# A nanobody against a LuxR-type regulator

A lone phenylalanine supplied the only aromatic ring in the binding site, amid a stretch of helix and loop rich in leucines, alanines and polar side chains. The target was a LuxR C-terminal-related transcriptional regulator from Streptomycetaceae, possibly just one domain of it. All structures and binding outcomes here were computational predictions, and none came from an assay.

Target: MTHDHLDRLRIAADRTKGLSRRRAEVLDLIGKDFSNQEIAALLQIEERTVKAHTAALFEQLGVGSRIQLAQAALLCRLEDCT

Starting nanobody: QVQLQESGGGLVQAGSSLRLACAATGSISGLSAMGWYRQAPGKQRGMVAIINNKDMAYYADSVKGRFTISRDNAKNTVYLQMNSLKPEDTATYYCHAVRETRLYGGVEVDQYWGQGTQVTVSS

Predicted complex (target, then binder):
């Protein structure tokens, strides 16, 4: 992971403070390595709704992949940003 | 604290059916979902089916239309009806249960696993 990637992830982690409750829950579960179907089951919603939240997370956190979402979520847990 | 006991596995020919059962005992109040995962040798464990406490069911694409998950709340048991079995369904099948607590900004998840039951489908 390059220095620029870590900076990007720290910005994403800081942006988690502005997430809605549902999007924060989805992000947290992504960070715990749950799949979209597992998240859908846990949150009692359709898989397509999880996909929509994931897409919104990409935009709101400024990251381009699910791996980056998980990394941002982990960084947020380690720094207690929620 | 939560014990999961699978039953119903076995050796069958392709095209046959099997019904797996998983009984949950112990501190089972508040379980949010139960389901089945499978692992074939050399493969990662993968989701097969999940049913939550609202009876919403979710299936892996590879089993849709052939497998059905159901729940008997009185017995705290979930079932997996497996029809039209194929050799590629050969795996150890594990019962899985989760308890989640939704907190502001996060979800705490406790996971429980059974010991597994073998399903072998010969051609």
């Amino acid at each position: 992971m390059t220095h620029d990637h870590l900076d990007r992830l720290r910005i994403a982690a800081d942006r988690t403070k502005g997430l809605s409750r549902r999007r924060a829950e989805v992000l947290d579960l992504i960070g715990k390595d749950f799949s979209n179907q597992e998240i859908a089951a846990l949150l009692q919603i359709e898989e397509r709704t999880v996909k929509a939240h994931t897409a919104a997370l990409f935009e709101q956190l400024g990251v381009g992949s699910r791996i980056q979402l998980a990394q941002a979520a982990l960084l947020c847990r380690l720094e207690d940003c929620t | 604290q939560v014990q999961l006991q699978e039953s119903g596995g076995g050796l069958v020919q392709a095209g046959s059916s099997l019904r797996l059962a998983c009984a949950a005992t112990g501190s089972i109040s508040g379980l949010s979902a139960m389901g089945w995962y499978r692992q074939a040798p050399g493969k990662q464990r993968g989701m097969v089916a999940i049913i939550n406490n609202k009876d919403m069911a979710y299936y892996a694409d590879s089993v849709k239309g052939r497998f059905t998950i159901s729940r008997d709340n009185a017995k705290n048991t979930v079932y997996l009806q497996m029809n039209s079995l194929k050799p590629e369904d050969t795996a150890t099948y594990y019962c899985h249960a989760v308890r989640e607590t939704r907190l502001y900004g996060g979800v705490e998840v406790d996971q429980y696993w059974g010991q597994g039951t073998q399903v072998t489908v010969s051609s």

Numbering runs sequentially along each chain. Substitutions and the residues they replaced belong to the nanobody, and the partners they touched belong to the target. Each mutant was built on, and compared with, the best design so far.

## CDR2 and the edge of CDR3

The first mutant combined I50N, N52V and Y104E. Ile50 had rested on target Glu38 and Ala41, Asn52 had hydrogen-bonded to the Ala41 backbone, and Tyr104 had grazed Arg21. Predicted binding went down sharply. No reliable pose emerged, perhaps because a nonpolar contact and a hydrogen bond were removed together.

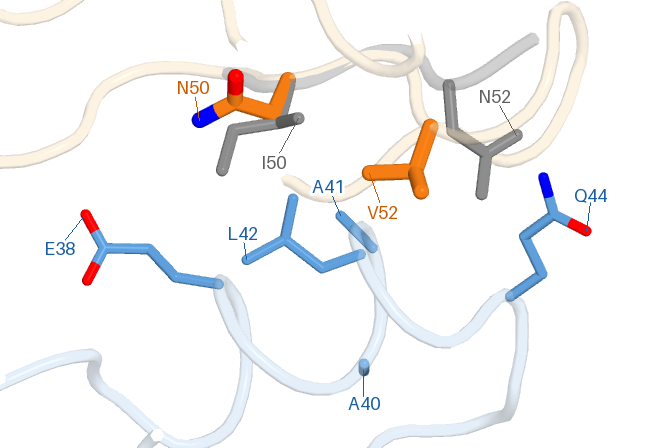
N52V and I50N on the earlier pose near target Glu38, Ala41 and Gln44, with old side chains gray, new ones orange and target residues blue. Only one of the repeated predictions is pictured each time, with dashes for its possible hydrogen bonds; the text goes by what most predictions agree on, which may be fewer bonds.

K54V replaced a lysine that lay against target Gln44. Its effect on predicted binding was about neutral, and it was not kept. Valine made the same contact, suggesting that the positive charge mattered little.

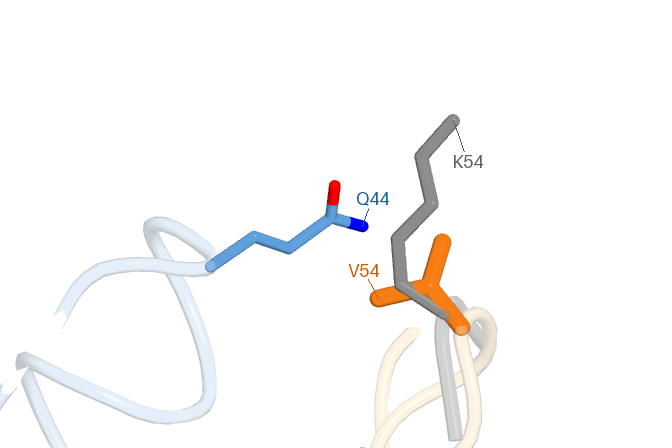
K54V beside target Gln44.

E108Q neutralized a glutamate that brushed target Lys32 and Arg77. It conferred diminished binding in the model. The nanobody adopted another pose, where Gln108 had no lasting partner. A loose attraction to those basic residues may have helped orient CDR3.

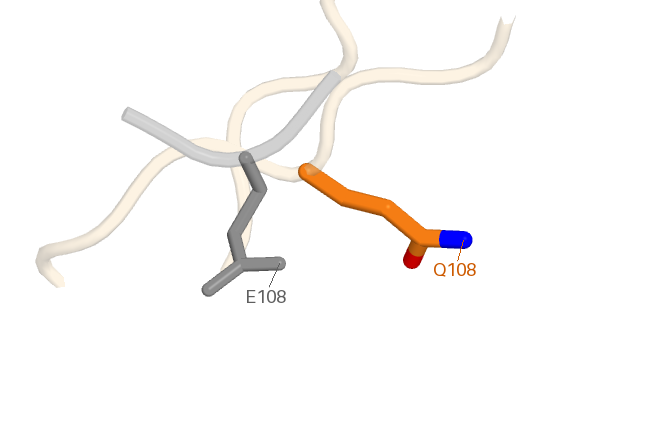
E108Q, with the old binder laid onto the new pose and no target residue near enough to draw.

Y58F came next, at a tyrosine that covered target Ala40 and Ala41 and hydrogen-bonded to the backbone of Ala40 and Ile45. Binding rose, per the model, and this became the best design so far. Phenylalanine kept both alanine contacts. The ring apparently did the useful work, while the hydroxyl's bonds may not have repaid the cost of shedding water.

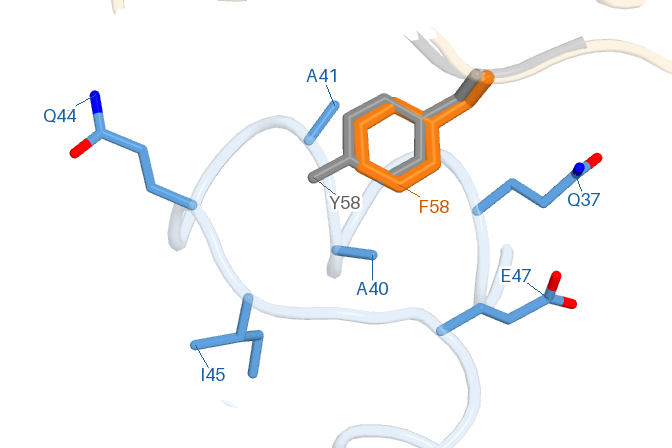
Y58F near target Ala40, Ala41 and Ile45.

## Both loops along the Glu25 to Ile45 stretch

N53K, R102E and G105E were made together. Asn53 had hydrogen-bonded to target Gln44, and Gly105 had skimmed Thr82. Arg102 had lain on Leu43 and bonded to the Leu42 and Leu43 backbone, close to the like charge of Arg22. Predicted binding went far down, with no credible pose. Two new acids near target Glu25 and the chain's end might have been repelled, though losing Asn53 could also have mattered.

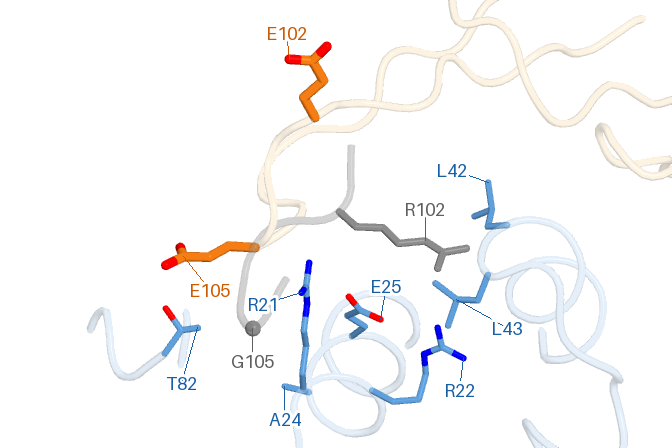
R102E and G105E on the earlier pose near target Arg22, Glu25, Leu43 and Thr82.

F58V, Y59R and R102D altered the ring over the target's alanines, a tyrosine whose backbone bonded to Gln37, and the arginine on Leu43. The predicted effect was strongly detrimental. The model could not place the nanobody with confidence. Valine may have covered the alanines poorly, and an acid at 102 again faced Glu25, but neither was tested alone.

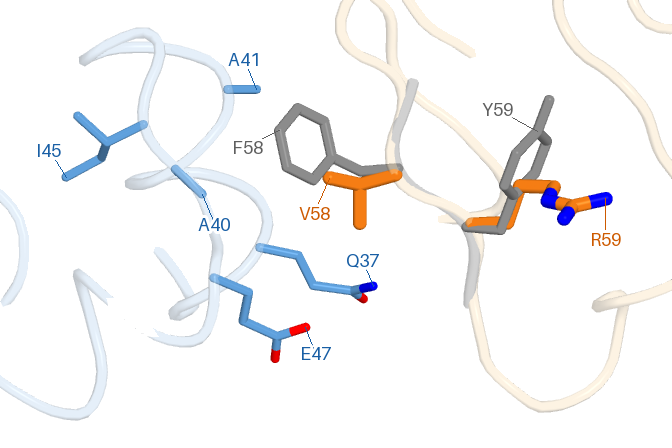
F58V and Y59R on the earlier pose near target Gln37, Ala40 and Ala41.

K54S, F58H and V107F changed the contacts with target Gln44 and the alanines, plus a valine that touched Glu25 and Leu29 and bonded through its backbone to Asp28 and Lys32. They conferred weaker predicted binding. In a new pose, His58 bonded to Glu25 and Asp28, Phe107 met Gln37, and Ser54 just reached Asp33. The two loops had roughly traded patches, possibly because neither new ring suited its original spot.

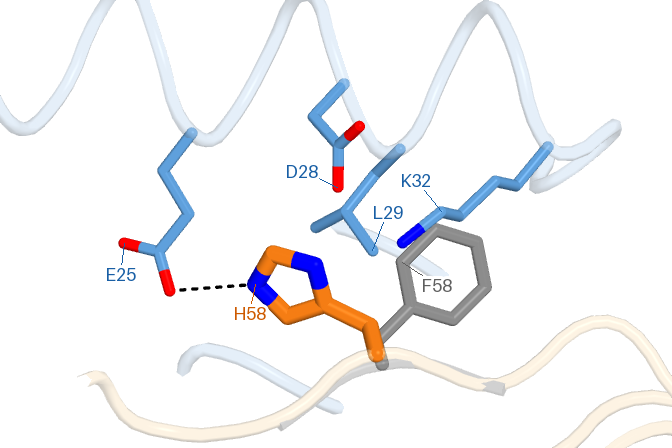
F58H near target Glu25, Asp28, Leu29 and Lys32, with the old binder laid onto the new pose.

A57T and V107S paired an alanine lacking steady contacts with that same valine. Modelled binding rose, and both were carried forward. Thr57 stayed clear of the target, while Ser107 formed side-chain hydrogen bonds to Asp28 and Lys32 and kept a backbone bond to Lys32. Nanobody Arg102 also moved away from target Arg22. A small hydroxyl plausibly suited the charged pair, although serine's share was not isolated.

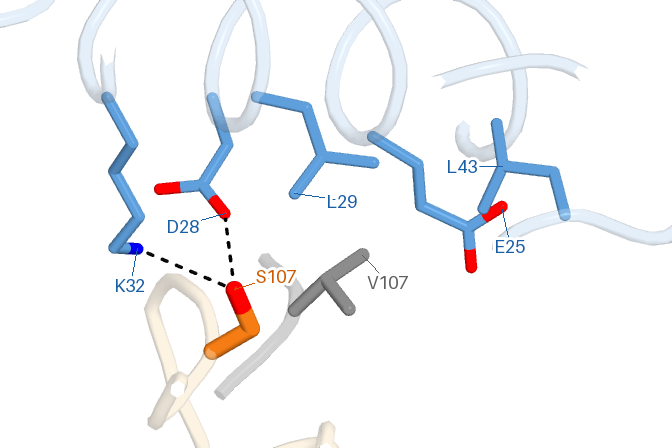
V107S near target Asp28, Leu29 and Lys32.

## CDR3 around Phe34

K54S and V109M replaced the lysine on target Gln44 and a valine that now lay against Lys32 and Phe34. Predicted binding fell steeply. Ser54 bonded to Gln44 and Met109 reached Leu29, Phe34 and Leu42, but Ser107 lost a bond to Lys32 and Arg102 lost the contact it had by then made with Glu25. The longer methionine may have displaced the loop.

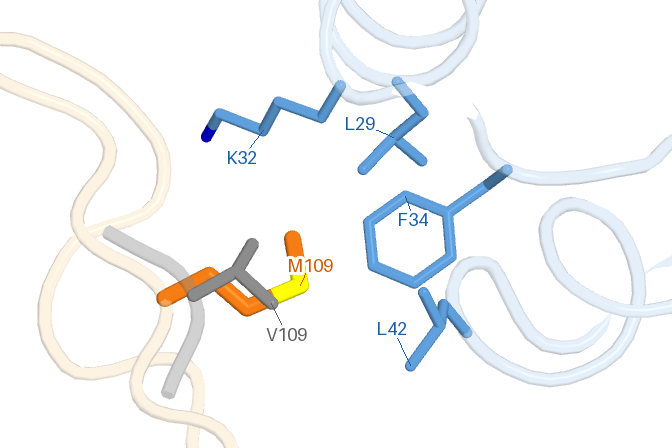
V109M among target Leu29, Lys32, Phe34 and Leu42.

K54V, R102L and V109L changed the partners of target Gln44, Glu25 and the Lys32–Phe34 pair, respectively. The effect on computed binding was markedly unfavorable. Val54 stayed on Gln44, but Leu102 hardly reached Glu25, Leu109 held only Phe34, and nanobody Gln111 left that ring. A larger residue at 109 again seemed to disturb its neighbors.

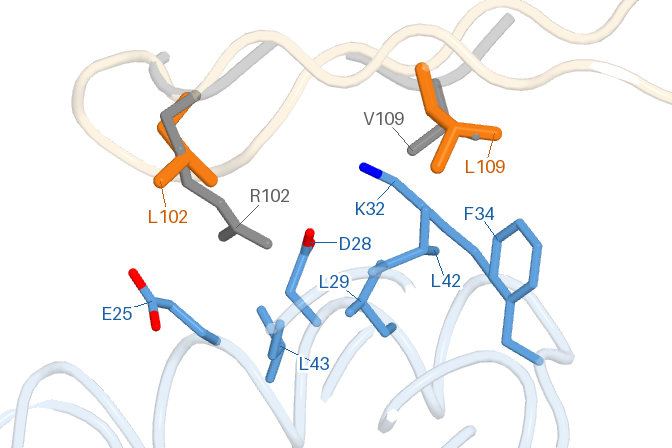
V109L and R102L near target Glu25, Lys32, Phe34 and Leu43.

## CDR2 around Gln44 and Ile45

N52Y and M56K replaced the asparagine bonded to target Ala41 and a methionine lying across Gln44 and Ile45. They conferred much poorer predicted binding, without a dependable pose. Tyrosine was probably too large for the close backbone bond, and lysine put a charge beside a nonpolar side chain.

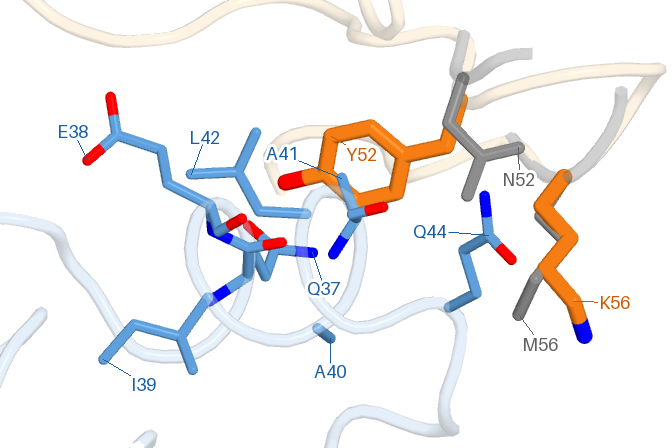
N52Y and M56K on the earlier pose near target Ala40, Ala41 and Gln44.

M56V, Y59Q and R102K altered that methionine and the residues contacting target Gln37 and Glu25. Binding dropped heavily, per the model. The pose changed, with Val56 on Lys32 and neither Gln59 nor Lys102 steadily engaged. Valine may have lacked methionine's reach.

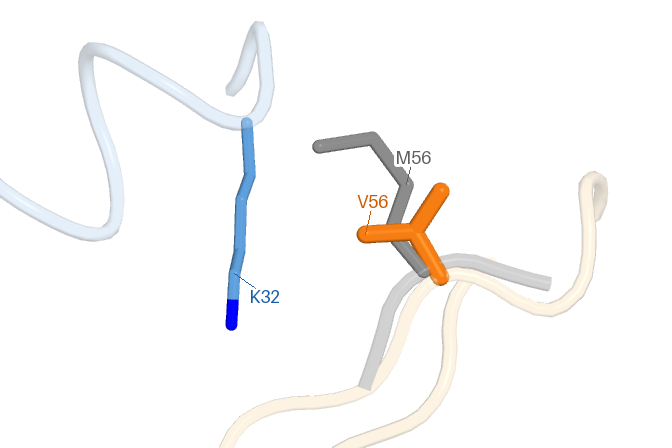
M56V beside target Lys32, with the old binder laid onto the new pose.

M56R, Y59Q and R102N revisited the same three contacts. Predicted binding went down greatly, and no trustworthy pose was found. Position 56 may have needed a long, uncharged side chain, but Y59Q, shared by both mutants, was also a suspect.

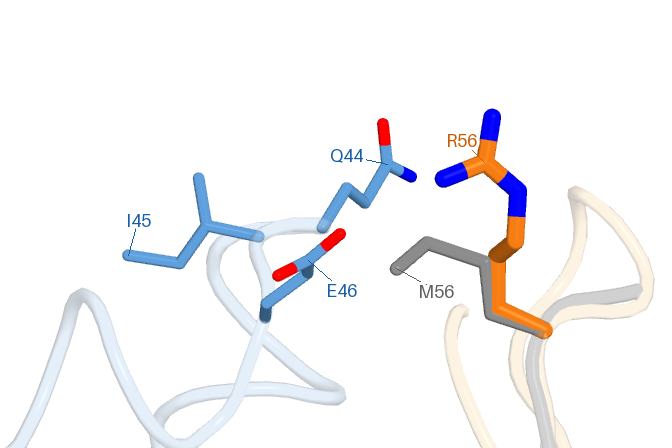
M56R on the earlier pose near target Gln44, Ile45 and Glu46.

## The surface around Leu42

V98I added one carbon to a valine resting on target Leu42. The modelled effect was detrimental. Isoleucine kept Leu42 and also touched Glu38, where it may have crowded a carboxylate that had bonded to nanobody Tyr37.

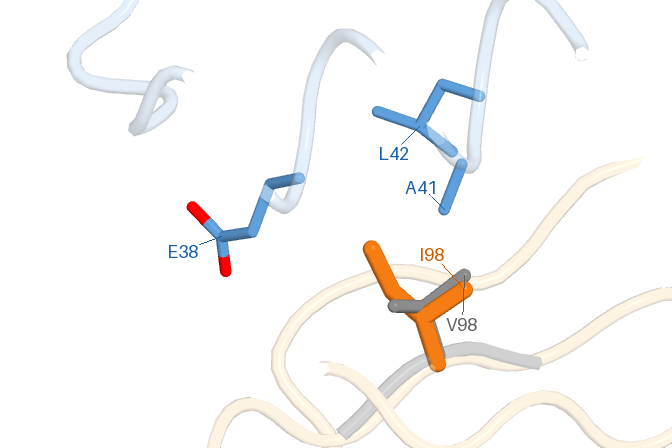
V98I near target Glu38, Ala41 and Leu42, with the old binder laid onto the new pose.

A33V and G105S enlarged two residues that lightly touched target Leu42 and Thr82, respectively. They conferred greatly diminished binding in the prediction. The pose shifted, with Val33 against Phe34, Glu38 and Leu42 and Ser105 unengaged. The added contacts did not explain the loss, though crowding or a stiffer loop could have.

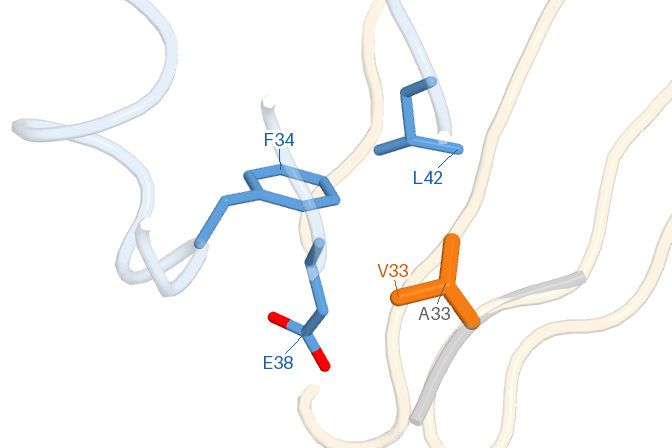
A33V near target Phe34, Glu38 and Leu42, with the old binder laid onto the new pose.

K54V, E100L and R102L replaced the lysine on target Gln44, a glutamate grazing Leu29, Leu42 and Leu43, and the arginine on Glu25. Binding rose, per the model, and all three were kept. Val54 remained on Gln44, Leu100 settled on Leu42, and Leu102 met Glu25 and Leu43. Swapping charges for leucines likely suited this greasy patch. K54V and R102L had fared badly with V109L, so their value appeared to depend on having Leu100, Val109 or both.

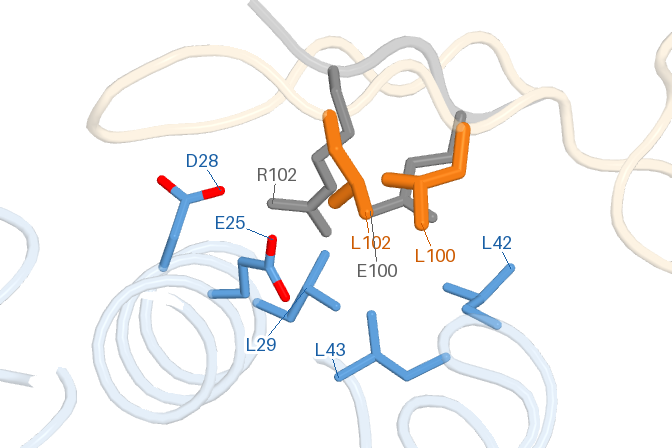
R102L and E100L near target Glu25, Leu29, Leu42 and Leu43.

## What this target wants

The best design overall carried K54V, A57T, Y58F, E100L, R102L and V107S. It had a confidently modelled interface and far better predicted binding than the starting nanobody.

Final nanobody: QVQLQESGGGLVQAGSSLRLACAATGSISGLSAMGWYRQAPGKQRGMVAIINNVDMTFYADSVKGRFTISRDNAKNTVYLQMNSLKPEDTATYYCHAVRLTLLYGGSEVDQYWGQGTQVTVSS

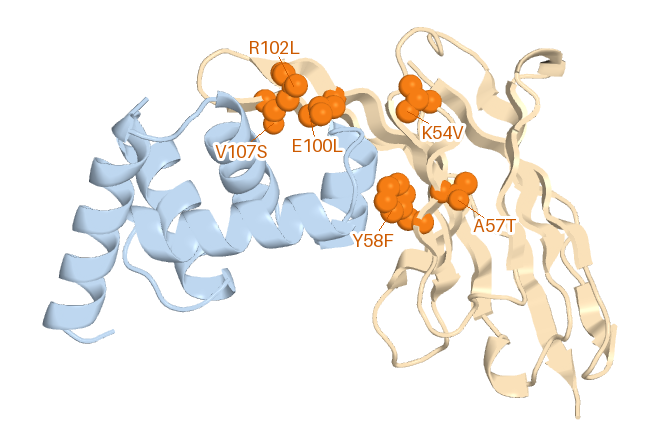
The final complex, with the target pale blue, the nanobody pale orange and side chains differing from the start as orange spheres.

The predictions favored nonpolar cover for the target's exposed nonpolar side chains: Phe58 and Ile50 over the Ala40–Ala41 patch, Met56 on Ile45, and Val98, Leu100 and Leu102 on Leu42 and Leu43. Target Phe34 was best served by a compact Val109 alongside Gln111.

Polar contacts came from uncharged nanobody residues: Ser107 to target Asp28 and Lys32, Asn52 to the Ala41 backbone, Asn53 to Gln44, Tyr37 to Glu38, and the Tyr59 backbone to Gln37. Position 54 accepted lysine or valine, while Glu108 was worth keeping despite its faint contacts.

The predictions disfavored extra bulk at 98 and, on the evidence of combined substitutions only, bulk at 33, 107 or 109, positive charge at 56, acids at 102, and replacing Asn52, Phe58 or Tyr59. Additional contacts did not improve predicted binding when they came with a shifted pose or lost neighboring bonds.